Designing an Antibody Against a Cohnella Nucleotidyltransferase Domain

A site that mixes exposed hydrophobic side chains with acidic ones poses a chemical problem: a binder must cover the nonpolar surface without stripping water from charges it cannot pair. Our target, a nucleotidyltransferase domain-containing protein from Cohnella, presents such a site across helices, strands and loops. The binder is an antibody Fv, numbered sequentially along each chain.

Target sequence: MGTQVDFLVERCKAFAVILFGSAVKGQLRVDSDVDIAFLAHGQMSAYDRFMEAQRLSDLLKRDADLIDFSETSTVMQAQIVTTGKLLYDSEPSNRQKAFMVALKSYALLNEERAEIVKAFEKGPGG

Starting design: VH: EVQLVESGGGLVQPGGSLRLSCAASGFTLSDYISHWVRQAPGKGLEWVAKIFPDEGITYYADSVKGRFTISADTSKNTAYLQMNSLRAEDTAVYYCSRSYLNTKRNGFNYWGQGTLVTVSS VL: DIQMTQSPSSLSASVGDRVTITCRASQDIYFRLAWYQQKPGKAPKLLIYSASSLQSGVPSRFSGSRSGTDFTLTISSLQPEDFATYYCQQYNADTPNTFGQGTKVEIK

Computed backbone of the complex, before any changes:
């Protein structure tokens, strides 16, 4: 637990770290994947993030995926916020703001999709 | 539908140059790592090169290092392999493929049909 | 570079046989290994990723396993369509993604 947080703080300059996916749901097995999201102020290239994900996987001795929260989809951000476990938070105000923005964006996305869903629910003859 | 289509193969003399193209459709090239893999007649697969999106960091097999250059043009959704100082042992079918930009479910799940390069005098 | 040593180079088998192909990495690659099937004149087809995970659409008679740097592809009951050449490949991010030399599975 602390080892993966220390890794992300040092190498990714993370100010918040969130565990999500099957590991949070208590479905951990020896061979279970680990999904970790982080928040940081800087940008990390796709290459650097991929390299750090591989290093993290080696450290944890299991397949691990590393998500930059600011660079993932609105749907994924909302999933991380609503179902994830916060492992580390050194900047609560910045983390809370990022979470709130994600949930607002998701709510807006759902409003746009509601019109499309309504159209499909009418079906033939409507 | 995900598709990769190689082109640009042909007959070339030793010491010559050739540029292969890999046109991608059904996905955005810059979301993946692009690879070239070759197979000489009657021989096994040999990984040749890869390119990461964003910064364009590249890796090459020792057998082609300094002679081949992999590149990508995201505006054309196309990867390239520039082959210089060609040798008879570069004769092969050249495939392009992709791999994910994450550590999970990695492997080359889509391949082109290949383009033949023949290096002969 | 990471060398992938695949054995045997070829084997003869009958329909219904259990076939085992091995691949050894020259250094630790953890689970970053894939298996491919290739038929003459065709591009390779991904069978197994992450050492033991079955690719979508691949029959369950194919399986992969790992013990340290030793990896195994098993076909539990060989079918006529399984006569092909099989390759392992390591996919470490910071290296050339080397293939094994291949194993040709032939009709006995």

Residues labelled heavy or light belong to the antibody. At the start, heavy Phe52 lies against target Tyr47 and Phe50, while heavy Lys104 and light Arg32 pair with target aspartates. Each variant is made from, and compared with, the working design, the best so far. All structures and outcomes here are computed, and none has been confirmed by experiment.

1. The predicted effect of heavy N102D with light F31L on binding is about neutral. Heavy Asp102 brings a like charge near target Asp65, and light Leu31 gives up the phenylalanine's contact with target Arg62. Light Tyr30 shifts from target Asp58 to Lys61 and hydrogen-bonds to the Arg62 backbone, which may compensate. Neither edit is kept.

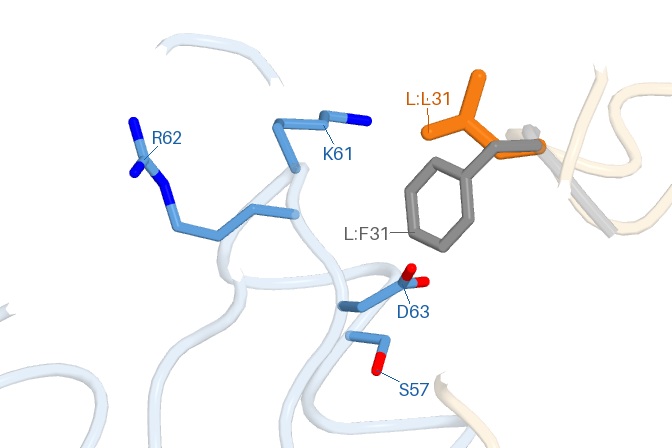
Light F31L near target Lys61, Arg62 and Asp63, with the old side chain gray, the new one orange and target residues blue. Here and below, any dashes link polar atoms that lie close in one sampled model; the text follows the consensus of the predictions, so the two can differ.

2. With light R32H and D94I, the antibody is expected to bind far less avidly, and both edits are dropped. The variant cannot be placed reliably, so we reason from the old contacts. Light Arg32 in CDR-L1 forms a salt bridge with target Asp58, and light Asp94 in CDR-L3 hydrogen-bonds to target Gln54. Histidine is shorter and mostly uncharged, and isoleucine has no polar group, so either loss could matter.

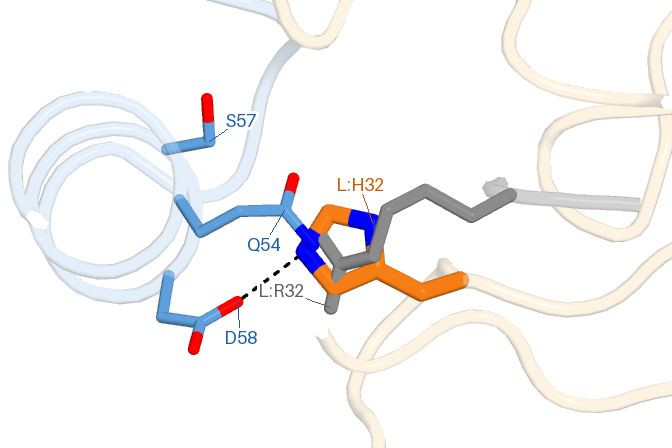
Light R32H near target Gln54, Ser57 and Asp58.

3. There is reason to expect that heavy T103L with light D94G leaves binding about the same. In CDR-H3, heavy Leu103 still covers target Phe50, Ala53 and Gln54 but lacks threonine's hydrogen bond to the Ala64 backbone. Light Gly94 loses the bond to target Gln54 and only grazes Met51. Both bonds seem dispensable here, which points suspicion at R32H in the previous variant. The working design stays.

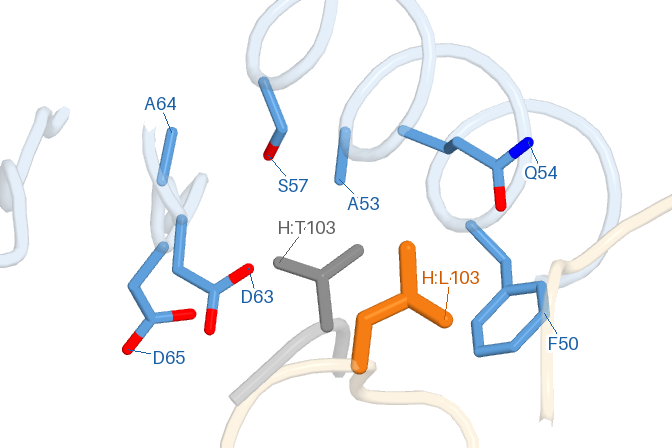
Heavy T103L among target Phe50, Ala53, Gln54 and Ala64.

4. One would expect the variant with heavy K104R and light R32K to bind much more weakly, so it is discarded. No dependable complex emerges. The original heavy Lys104 pairs with target Asp33 and Asp35, and light Arg32 with target Asp58. Both swaps preserve charge, suggesting that reach or hydrogen-bond geometry matters in at least one position.

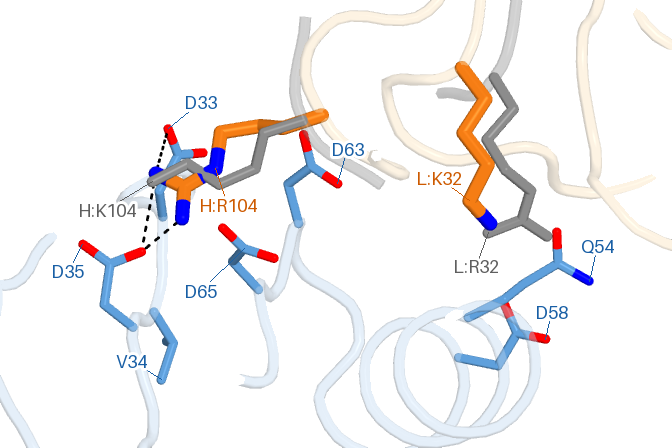
Heavy K104R and light R32K near target Asp33, Asp35 and Asp58.

5. The variant with heavy N102S and light N92V is judged roughly equivalent in predicted binding. The shorter heavy Ser102 only brushes target Asp65 and Phe50, and light position 92 stays marginal to target Gln54. Light Arg32 gains a hydrogen bond to the backbone of that glutamine, while heavy Asp54 loses one to the backbone of target Ala46, perhaps an even trade. Neither edit is retained.

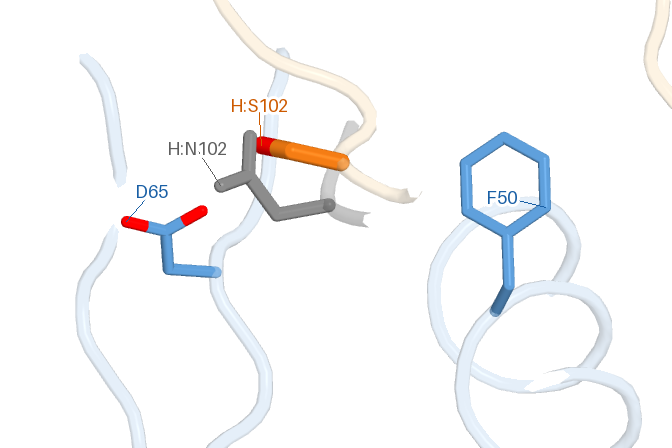
Heavy N102S beside target Phe50 and Asp65.

6. Heavy L29I with light Y30L is predicted to enhance affinity, and this becomes the working design. Where light Tyr30 met target Asp58, leucine also reaches Ser57 and Lys61, plausibly fitting better against their nonpolar portions. Heavy position 29 has no lasting target contact either way, though it could influence the shape of CDR-H1.

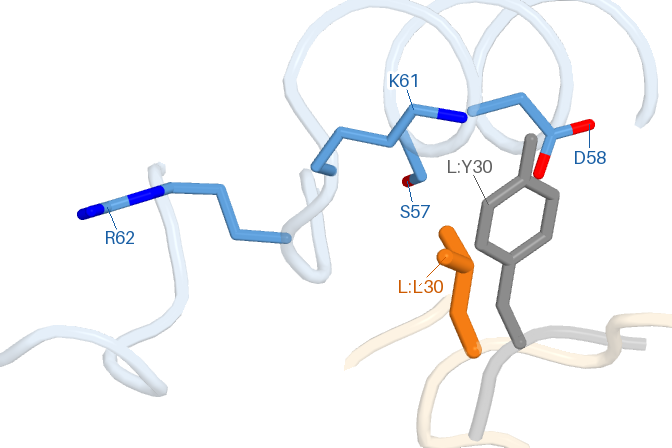
Light Y30L near target Ser57, Asp58 and Lys61.

7. The modelled effect of heavy F52S with light L30R on binding is detrimental, and neither is kept. In CDR-H2, heavy Ser52 still meets target Tyr47 but no longer Phe50, and heavy Tyr59 loses its hydrogen bond to that tyrosine. Light Arg30 bonds to the backbone of target Lys61 but leaves Ser57 and Asp58. Reduced packing at either position could explain the decline.

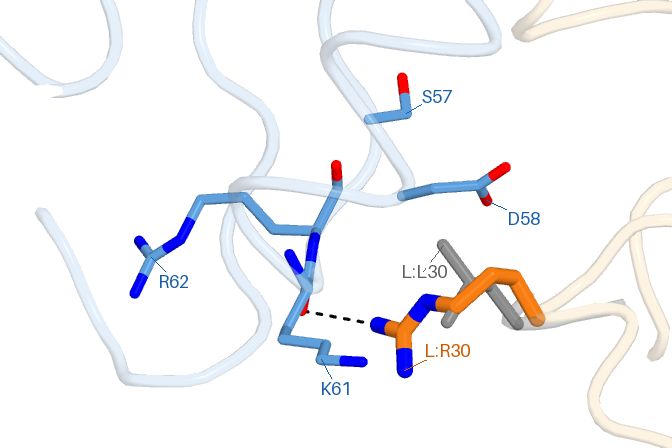
Light L30R near target Ser57, Asp58 and Lys61.

8. With light L30G and R32G, the antibody is predicted to bind far less avidly, and the working design stands. The modelled placement is unreliable. Glycine can supply neither leucine's packing around target Ser57 and Lys61 nor arginine's salt bridge to Asp58, and it may also loosen CDR-L1.

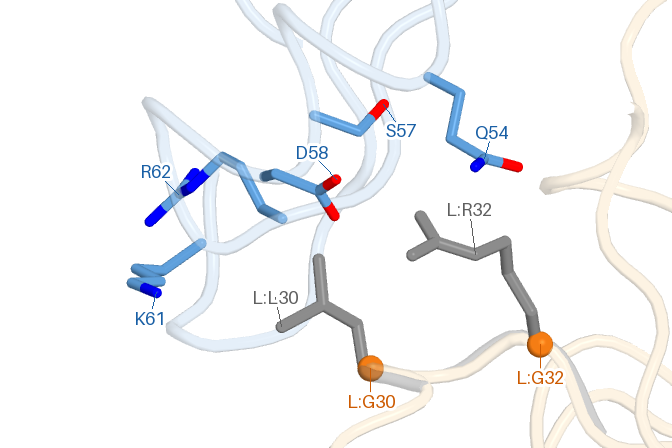
Light L30G and R32G overlaid on the earlier design's pose, near target Ser57, Asp58 and Lys61.

9. There is reason to expect that heavy L101D with heavy K104G makes binding much weaker, so both are dropped. No trustworthy geometry is available. Heavy Leu101, which lay against target Ala46, becomes charged, and the lysine that paired with target Asp33 and Asp35 disappears. A more negative CDR-H3 would plausibly suit this acidic surface poorly.

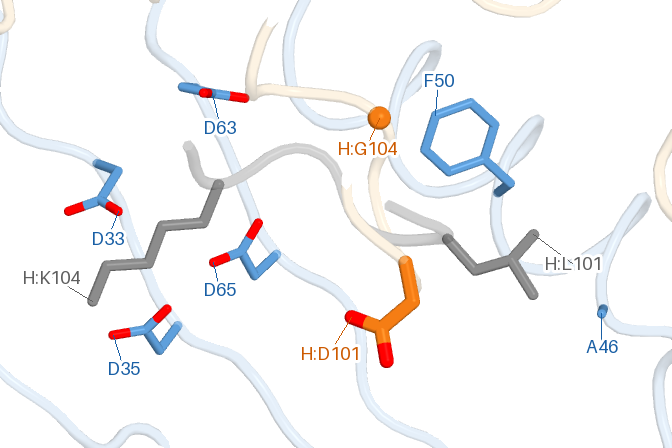
Heavy K104G and L101D overlaid on the earlier design's pose, near target Asp33, Asp35 and Ala46.

10. One would expect the variant with heavy N102S and G107A to bind more tightly, and both edits are carried forward. Heavy Ser102 hydrogen-bonds to target Asp65, which the asparagine only skimmed, although heavy Lys104 loses its salt bridge to target Asp35. Heavy Ala107 makes no persistent target contact but may stiffen the loop. Since N102S brought no predicted gain in variant 5, its value may depend on its surroundings.

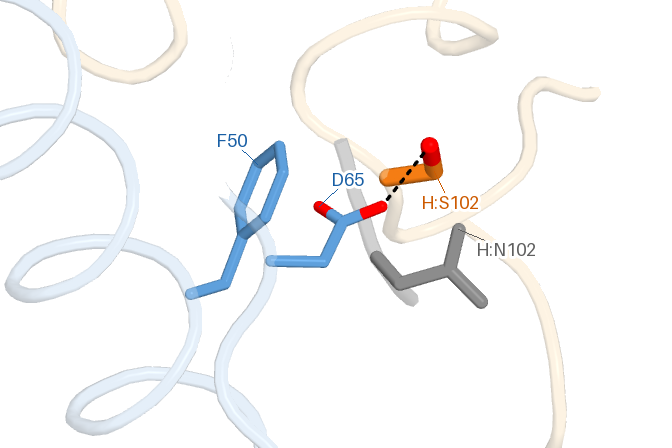
Heavy N102S beside target Phe50 and Asp65.

11. The variant with heavy T103G and light L30P is judged far worse in predicted binding and is set aside. Heavy Thr103 has been hydrogen-bonding to target Asp65 and the Ala64 backbone while touching Ala53 and Gln54; glycine loses these contacts. Light Pro30 withdraws from target Ser57, Lys61 and Arg62. Because leucine was tolerated earlier at heavy 103, bulk may matter more there than the hydroxyl, though the proline could be responsible instead.

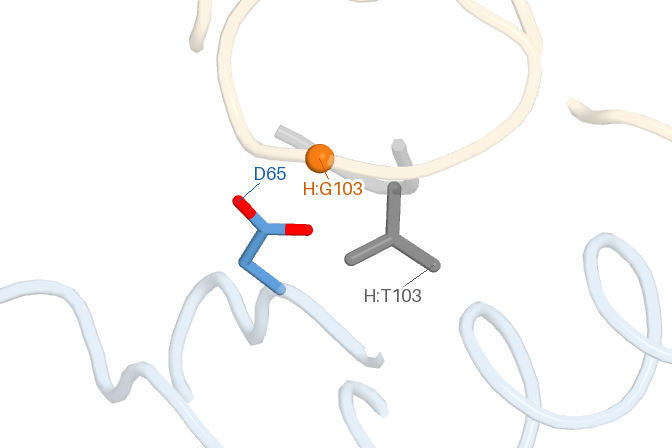
Heavy T103G near target Asp65, with the old binder overlaid on the new pose.

12. Heavy Y100E with light F31W is predicted to enhance affinity, giving a new working design. Light Phe31 had only glancing contacts; the larger tryptophan rests on target Val30 and hydrogen-bonds through its backbone to Asp63. Light Ser50 loses its bond to that aspartate, but light Arg32 gains a salt bridge to it, and heavy Lys104 recovers target Asp35. Heavy position 100 has no stable target contact before or after, so the contacts leave its contribution unexplained.

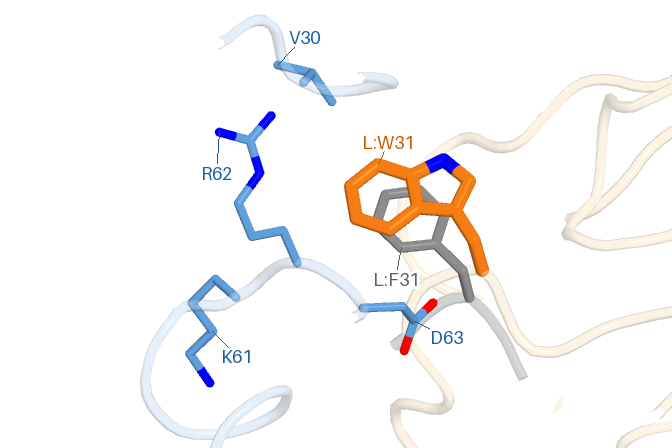
Light F31W near target Val30, Lys61 and Asp63.

13. The computed effect of heavy K104H with light D94W on binding is detrimental, and neither is kept. Heavy His104 hydrogen-bonds to target Asp33 but forfeits lysine's salt bridges to Asp35 and Asp65 and its bond to the Val34 backbone. Light Trp94 spreads over target Met51, Gln54 and Arg55, losing the hydrogen bond to Gln54. Added surface apparently does not repay the lost polar interactions.

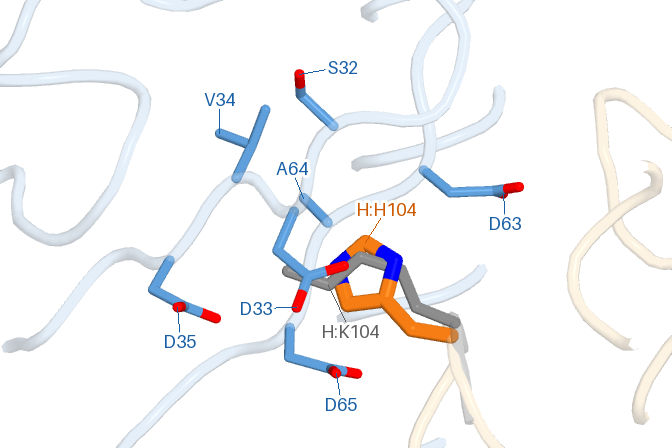
Heavy K104H among target Asp33, Val34, Asp35 and Asp65.

14. With heavy F52E and N106R, the antibody is expected to bind far less avidly, so the working design stays. Heavy Glu52 hydrogen-bonds to target Tyr47 but abandons Phe50 and Met51, while heavy Arg106 touches target Phe50 as the asparagine did. Light Asp94 also loses its bond to target Gln54. Putting charges beside this hydrophobic patch is a likely cost, along with losing the ring.

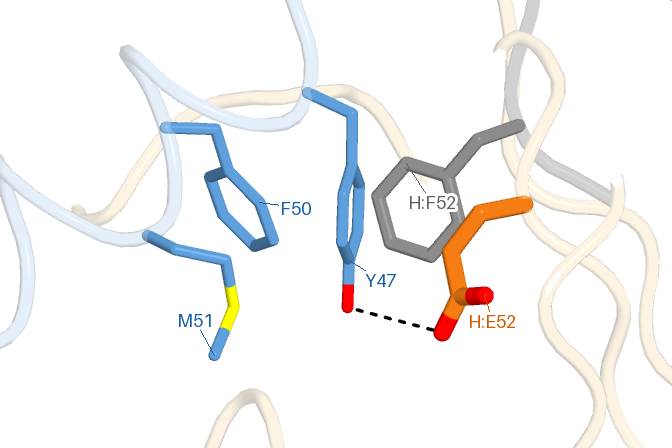
Heavy F52E near target Tyr47, Phe50 and Met51.

The best design is variant 12, carrying heavy L29I, Y100E, N102S and G107A with light Y30L and F31W. It is predicted to bind far better than the start, and its interface is modelled with confidence.

Final design: VH: EVQLVESGGGLVQPGGSLRLSCAASGFTISDYISHWVRQAPGKGLEWVAKIFPDEGITYYADSVKGRFTISADTSKNTAYLQMNSLRAEDTAVYYCSRSELSTKRNAFNYWGQGTLVTVSS VL: DIQMTQSPSSLSASVGDRVTITCRASQDILWRLAWYQQKPGKAPKLLIYSASSLQSGVPSRFSGSRSGTDFTLTISSLQPEDFATYYCQQYNADTPNTFGQGTKVEIK

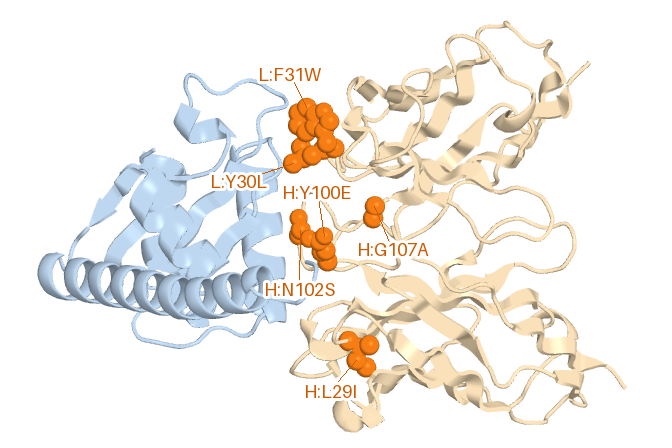
The whole final complex, with the target pale blue, the antibody pale orange and side chains that differ from the start as orange spheres.

Because the edits came in pairs, lessons about single positions remain inferences. The predictions favor covering target Tyr47, Phe50 and Met51 with nonpolar side chains, notably an aromatic ring at heavy 52. For the target's aspartates they favor lysine at heavy 104, facing Asp35 and Asp65, and arginine at light 32, facing Asp58 and Asp63. Serine at heavy 102 and threonine at heavy 103 add hydrogen bonds to target Asp65. Leucine at light 30 suits the surface around target Ser57 and Lys61, and tryptophan at light 31 reaches target Val30. The changes to avoid are replacing either key cation, even conservatively, putting small or charged residues at heavy 52, and stripping light 30 or heavy 103 down to glycine.